Designing a minibinder for bacterial CyaY

A binder for this site on CyaY, a bacterial iron-sulfur cluster assembly protein, faces two kinds of chemistry at once. One part of the surface is crowded with carboxylates, which are costly to strip of water, while the neighboring beta strands display aliphatic and aromatic side chains among polar ones.

The target sequence is: MDDKEFSALAEAALARIEAALEAAEADIDFELAAGGVLEVEFADGSKIVVNRHGVAREIWVAARSGGFHFRWDGNVWRDTRDNAELMDKLSLLASQQAGAQLILR

The starting binder, 65 residues long, is: QKRRDGNTPAALRLARVVNLTMNFIYHAKRAGELTEAGVEAFIRRKAVPADRKLLMEIARIFINA

A model of the two together, with the target as the first chain:
């Protein structure tokens, strides 16, 4: 996967996450900066930060429970350790920090 | 408001230094040289004081991951 292809796929992923957060109607604040960093803040002040890492060809997620890395498998972004799909993992992580179920689709 | 403006100078400044810090961690880990002190020194050198607390929080997550 070359740099241009990675950048397009990662930008689409961050846009999808941002749209899902907008639709979730939860007590959360978020911002997506140019440069590919999405910061999410929960009511308790905790955060999730999602960024793209071009050299690694990964999406990185920093959450209260730990750091996660996702790679494109030709179809979806997969967690490099347990193979979970990105939106499913983010739903779990965001639910933990919101203290309520959030489904990011 | 749930959505904040991500294109303010402050937001763009933070995003730049997040990317620099993650790249530093990536290369330091591959070199077997990743330490919290080294990451803290990098952050102090590259980030304005206002950004350092969040950067250290993110960095500690990935140092321990």

All structures and outcomes here are predictions from a structural model, plausible but not checked by experiment. Each design is compared with the parent sequence, meaning the best one so far.

The replacement Y26R, in the binder's first helix, is predicted to bind much more weakly. Tyr26 lies against the target's His53, Val55, Ala56 and Trp60, whereas arginine misses Val55. A flexible, charged chain probably covers this largely nonpolar patch less well than a ring.

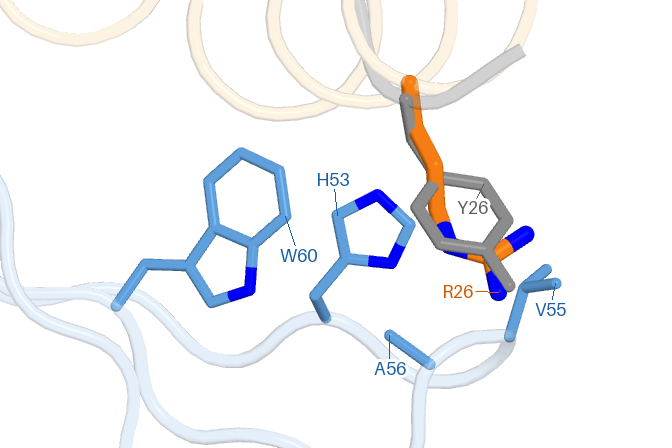
Y26R is shown with the old side chain in gray, the new one in orange, and target residues His53, Val55, Ala56 and Trp60 in blue. These views use one predicted model apiece and draw its polar contacts as dashes; the discussion ignores those that don't recur across predictions.

With M22L, in the same helix, predicted binding is improved. Both residues touch target Trp60 and hydrogen bond through their backbone to target His53, so the local contacts do not explain the gain. Elsewhere, the backbone of binder Ala65 gains a hydrogen bond to target Arg81. This design becomes the parent sequence.

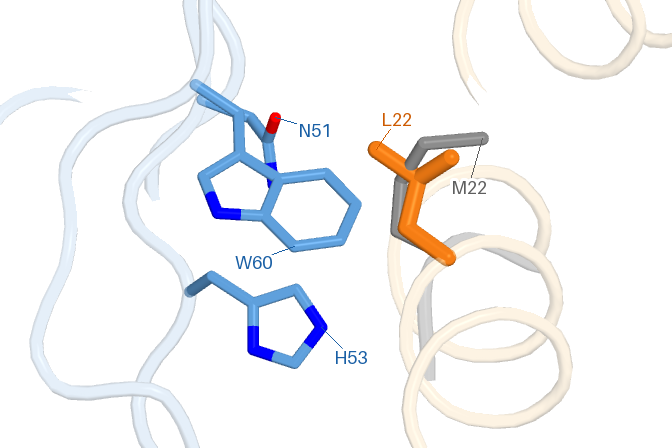
M22L is shown with target Asn51, His53 and Trp60.

A65S, at the binder's C-terminus, leaves predicted binding essentially unchanged. Serine still rests on target Gly67 but lacks the bond to Arg81, which suggests that this bond alone is worth little. Alanine stays.

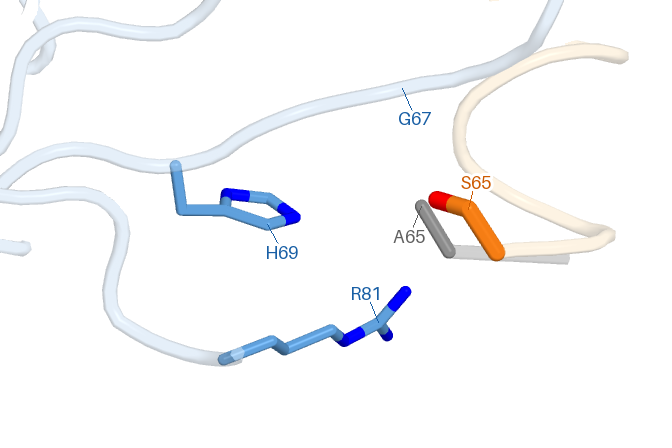
A65S is shown with target Gly67, His69 and Arg81.

Pairing G6S in the N-terminal loop with L12K in the first helix sends computed binding sharply down. Serine adds a hydrogen bond to the backbone of target Leu32, where glycine only grazes the surface. Lysine, however, gives up leucine's contact with target Ala34 and finds no stable partner. Either replacement could be responsible.

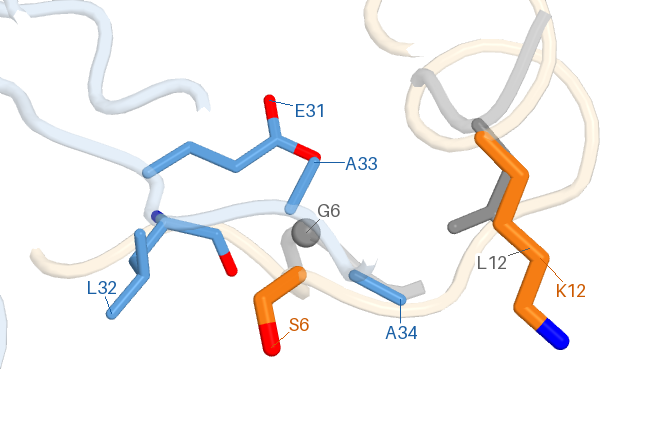
G6S and L12K are shown with target Glu31 through Ala34.

The design with R4E in the loop and F62Y in the third helix comes out far behind in the prediction. Binder Arg4 forms salt bridges with target Asp29, Glu31, Glu39 and Glu41 and pairs with the backbone of Phe30. Glutamate keeps none of this, presumably because the acids repel it, and binder Gln1 also loses contacts. Tyrosine retains the packing of binder Phe62 and adds hydrogen bonds to the backbone of target Val61 and Ala62, so charge reversal is the likelier cause.

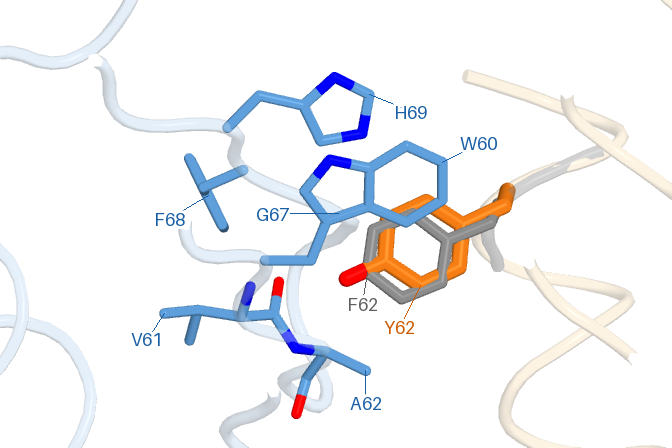
F62Y is shown with target Trp60, Val61, Ala62, Gly67 and His69.

When H27Y, in the first helix, accompanies F62N, predicted binding is reduced. Tyrosine settles against target Val55, which histidine hardly reaches. Asparagine keeps target Trp60 and hydrogen bonds to His69, but abandons Val61, Ala62 and Gly67. The lost aromatic surface may outweigh the additions.

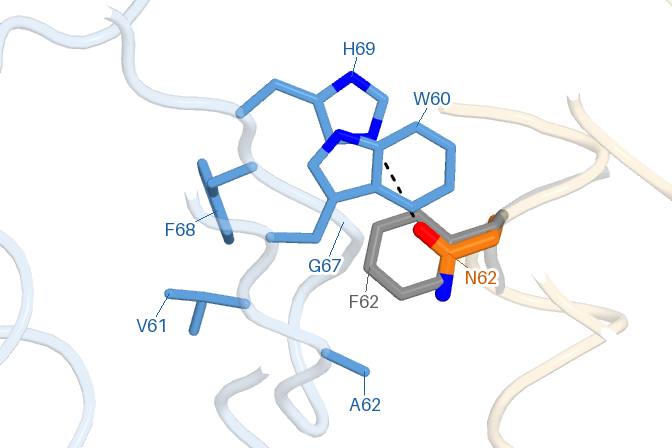
F62N is shown with target Trp60, Val61, Ala62, Gly67 and His69.

Together, L22N and Y26Q give a design predicted to bind much more weakly. Asparagine preserves leucine's contacts and adds a hydrogen bond to target Asn51, while glutamine loses tyrosine's hold on target Val55 and Ala56. As with Y26R, removing the ring is a plausible cause, though it is not isolated here.

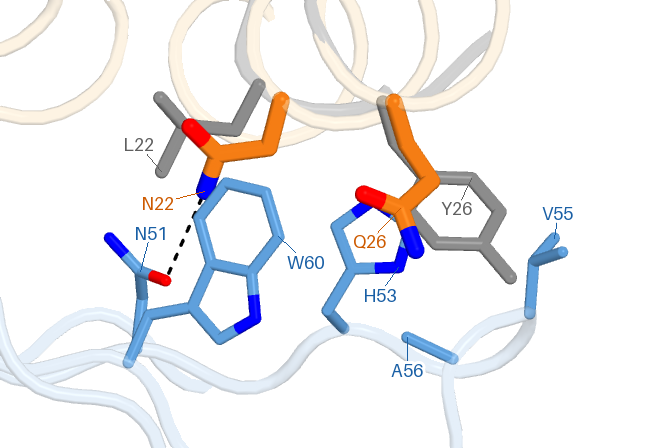
L22N and Y26Q are shown with target Asn51, His53, Val55, Ala56 and Trp60.

With R3V, in the N-terminal loop, computed binding goes down. Valine still touches target Phe30 but cannot reproduce arginine's salt bridges to Glu18 and Glu22 on the target's helix. Binder Gln1 loses hydrogen bonds too, so the charge pairing may help position the end of the chain.

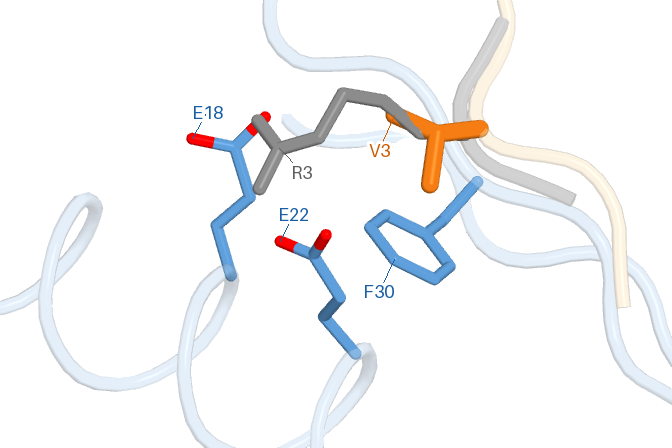
R3V is shown with target Glu18, Glu22 and Phe30.

Y26R, now made in the parent sequence carrying Leu22, again greatly reduces predicted binding. Arginine keeps target Ala56 and Trp60 but loses His53 and Val55. The backbone bond from binder Leu22 to target His53 also disappears, suggesting that the ring helps seat this stretch of helix.

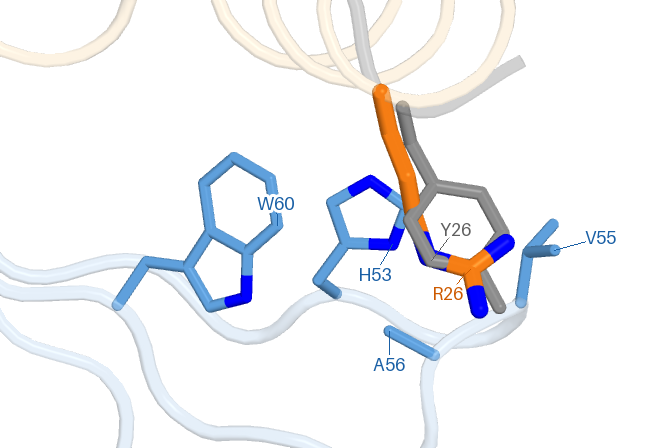
Y26R is shown with target His53, Val55, Ala56 and Trp60.

Combining R4H with V18Q, in the first helix, puts the design far behind in the prediction. In the parent sequence, Arg4 engages the acidic cluster and Val18 sits on target Val37. The replacements remove a dependable positive charge and a nonpolar side chain, but the binder cannot be placed reliably, so its new contacts are unknown.

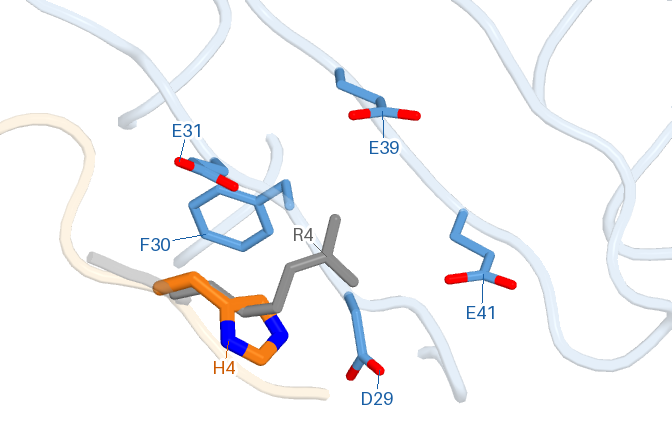
R4H is shown with target Asp29, Phe30, Glu31, Glu39 and Glu41.

After the loop replacement K2R, computed binding stays about level. Both residues hydrogen bond to target Ile28, Asp29 and Phe30 through their main chain, which probably explains why the exchange matters so little. Lysine is retained.

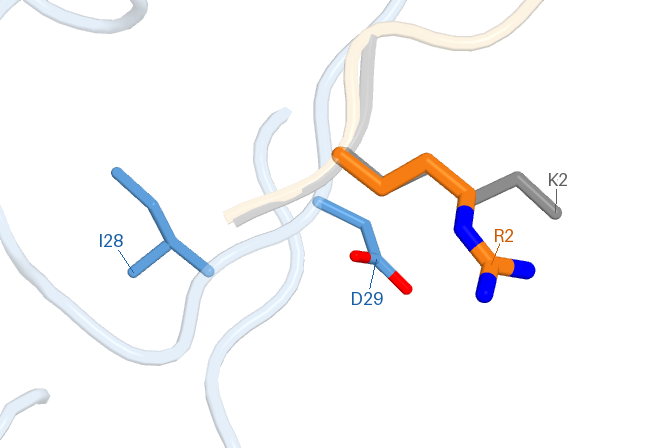
K2R is shown with target Ile28 and Asp29.

The design carrying N23I, in the first helix, is predicted to bind more tightly. Asparagine only brushes target His53 and Val55, whereas isoleucine fits against both. Its branched hydrocarbon likely extends the nonpolar contact that binder Tyr26 makes with the same residues. Ile23 joins Leu22 in the parent sequence.

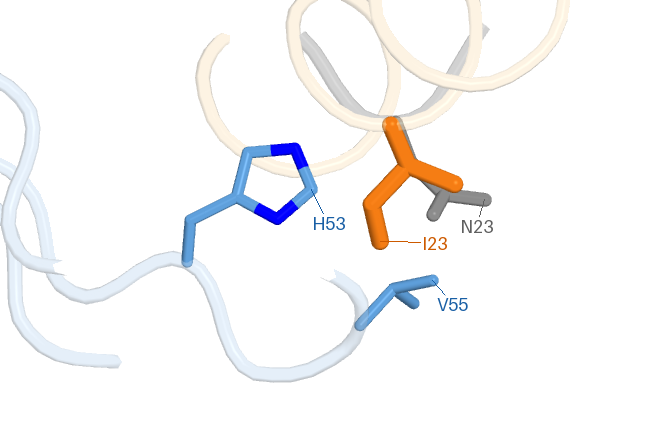
N23I is shown with target His53 and Val55.

In this new background, A65S again makes no appreciable difference to predicted binding. Serine trades the bond to target Arg81 for one to the backbone of target Gly67, apparently an even exchange, and is not carried forward.

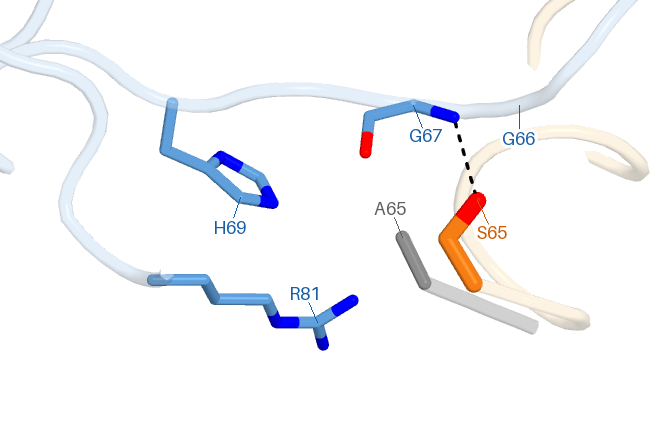
A65S is shown with target Gly66, Gly67, His69 and Arg81.

Q1H, at the N-terminus, comes out about even in the prediction. Like glutamine, histidine lies against target Glu22 and Ile28 and pairs with the backbone of Ala26. Its side chain bonds to the backbone of target Ala24 in place of Leu21 and Ala26, and adds contact with Phe30, with no evident benefit. Glutamine stays.

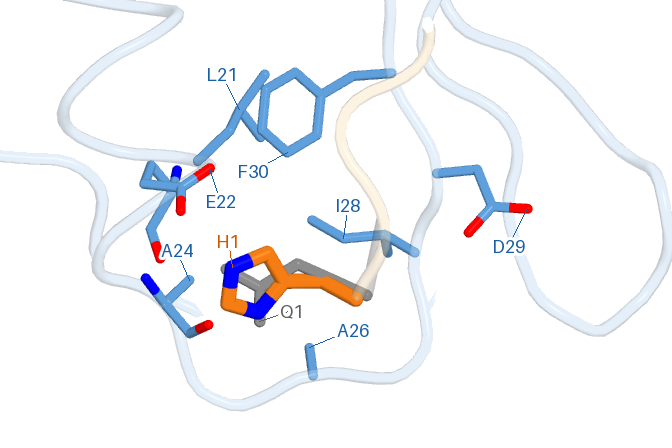
Q1H is shown with target Leu21, Glu22, Ala24, Ala26, Ile28 and Phe30.

When Q1Y is combined with R3V, predicted binding is reduced. Tyrosine spreads over target Glu22, Glu25, Ile28 and Phe30 but makes none of glutamine's hydrogen bonds, and valine again forfeits the salt bridges. Since R3V is unfavorable alone, tyrosine's own effect remains uncertain.

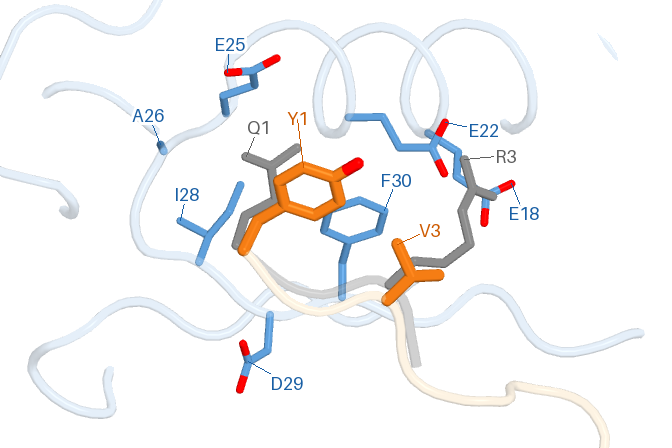
Q1Y and R3V are shown with target Glu18, Glu22, Glu25, Ile28 and Phe30.

A15F and H27Y, both in the first helix, bring computed binding down steeply. Alanine touches only target Val37, while phenylalanine also reaches Glu31, Ala33 and Glu39, and tyrosine again meets target Val55. Yet binder Leu12 loses target Ala34. The bulky phenyl ring may displace the helix or shield carboxylates from water, although the pair does not prove this.

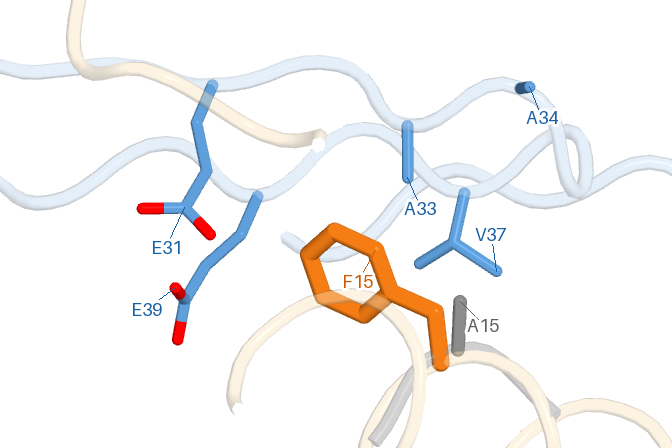
A15F is shown with target Glu31, Ala33, Ala34, Val37 and Glu39.

R4H together with F62V is predicted to bind far more weakly. Histidine is a short, mostly neutral stand-in for the arginine that faces the target's acids, and valine is much smaller than the ring that spans target Trp60, Val61, Ala62, Gly67 and His69. No trustworthy arrangement of the complex emerges, so contacts cannot show which replacement matters more.

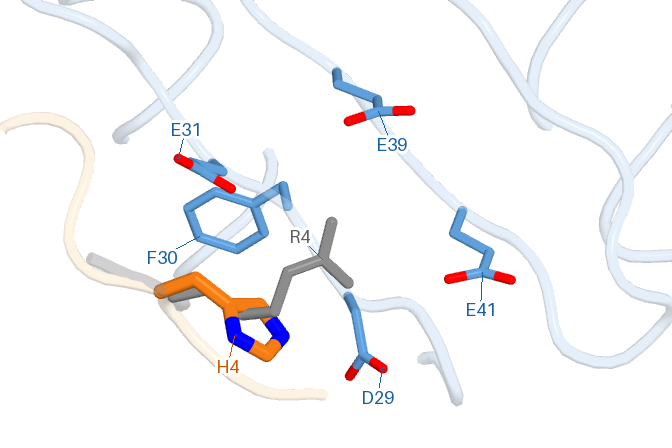
R4H is shown with target Asp29, Phe30, Glu31, Glu39 and Glu41.

With L22S in the first helix and A65W at the C-terminus, the design comes out ahead in the prediction. Serine hydrogen bonds to target Asn51, which leucine simply leans on, and keeps the contacts with His53 and Trp60. Tryptophan retains alanine's interactions and also lies against target His69 and Arg81, both good partners for an indole ring. Binder Val18 gains target Asn51 and binder Ile25 gains target Trp60. Against this, binder Phe62 leaves target Gly67 and His69, and binder Lys29 nears the like charge of target Arg81. Neither replacement can be credited alone, and both are kept.

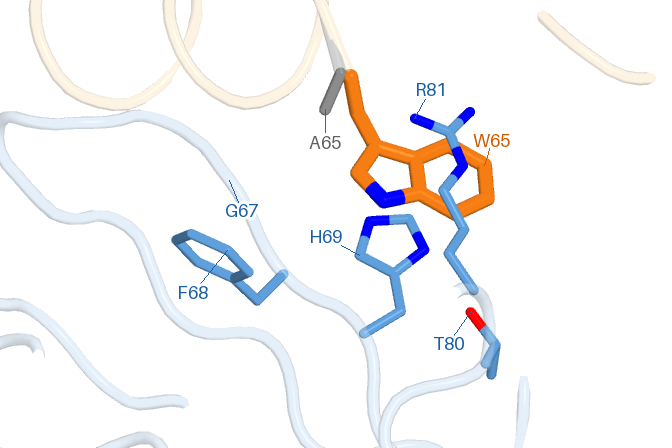
A65W is shown with target Gly67, His69, Thr80 and Arg81.

This design is the best of the series. It differs from the starting binder by M22S, N23I and A65W, is predicted to bind much more tightly, and has a confidently modelled interface.

Its sequence is: QKRRDGNTPAALRLARVVNLTSIFIYHAKRAGELTEAGVEAFIRRKAVPADRKLLMEIARIFINW

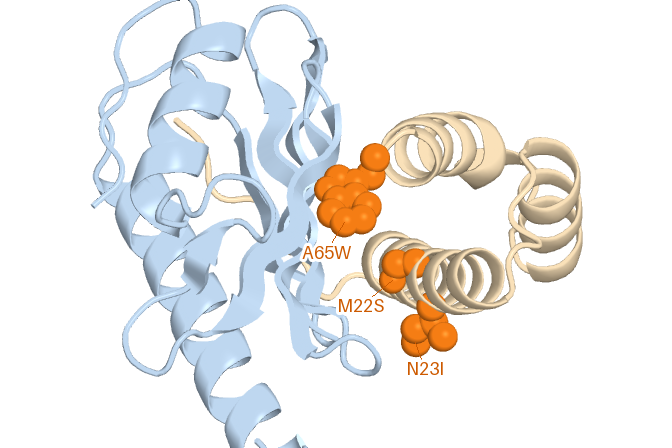
The final complex is shown with the target in pale blue, the binder in pale orange, and the changed side chains Ser22, Ile23 and Trp65 as orange spheres.

On the acidic side of this site, the predictions favor a binder loop that pairs its backbone with the target's and carries arginine at positions 3 and 4. Arg3 meets target Glu18 and Glu22, and Arg4 meets target Asp29, Glu31, Glu39 and Glu41. Binder positions 1 and 2 tolerate replacements that keep the backbone pairing.

Around target Trp60, they favor aromatic rings at binder positions 26 and 62, with nonpolar Ile23 against target His53 and Val55. Leucine is preferred to methionine at binder position 22, and serine there with tryptophan at 65 does better still, as a pair. The predictions argue most directly against replacing binder Tyr26 with arginine or Arg3 with valine. On the less certain evidence of paired replacements, they also discourage losing binder Arg4 or the ring at 62, making Leu12 or Val18 polar, and putting a bulky side chain in place of Ala15.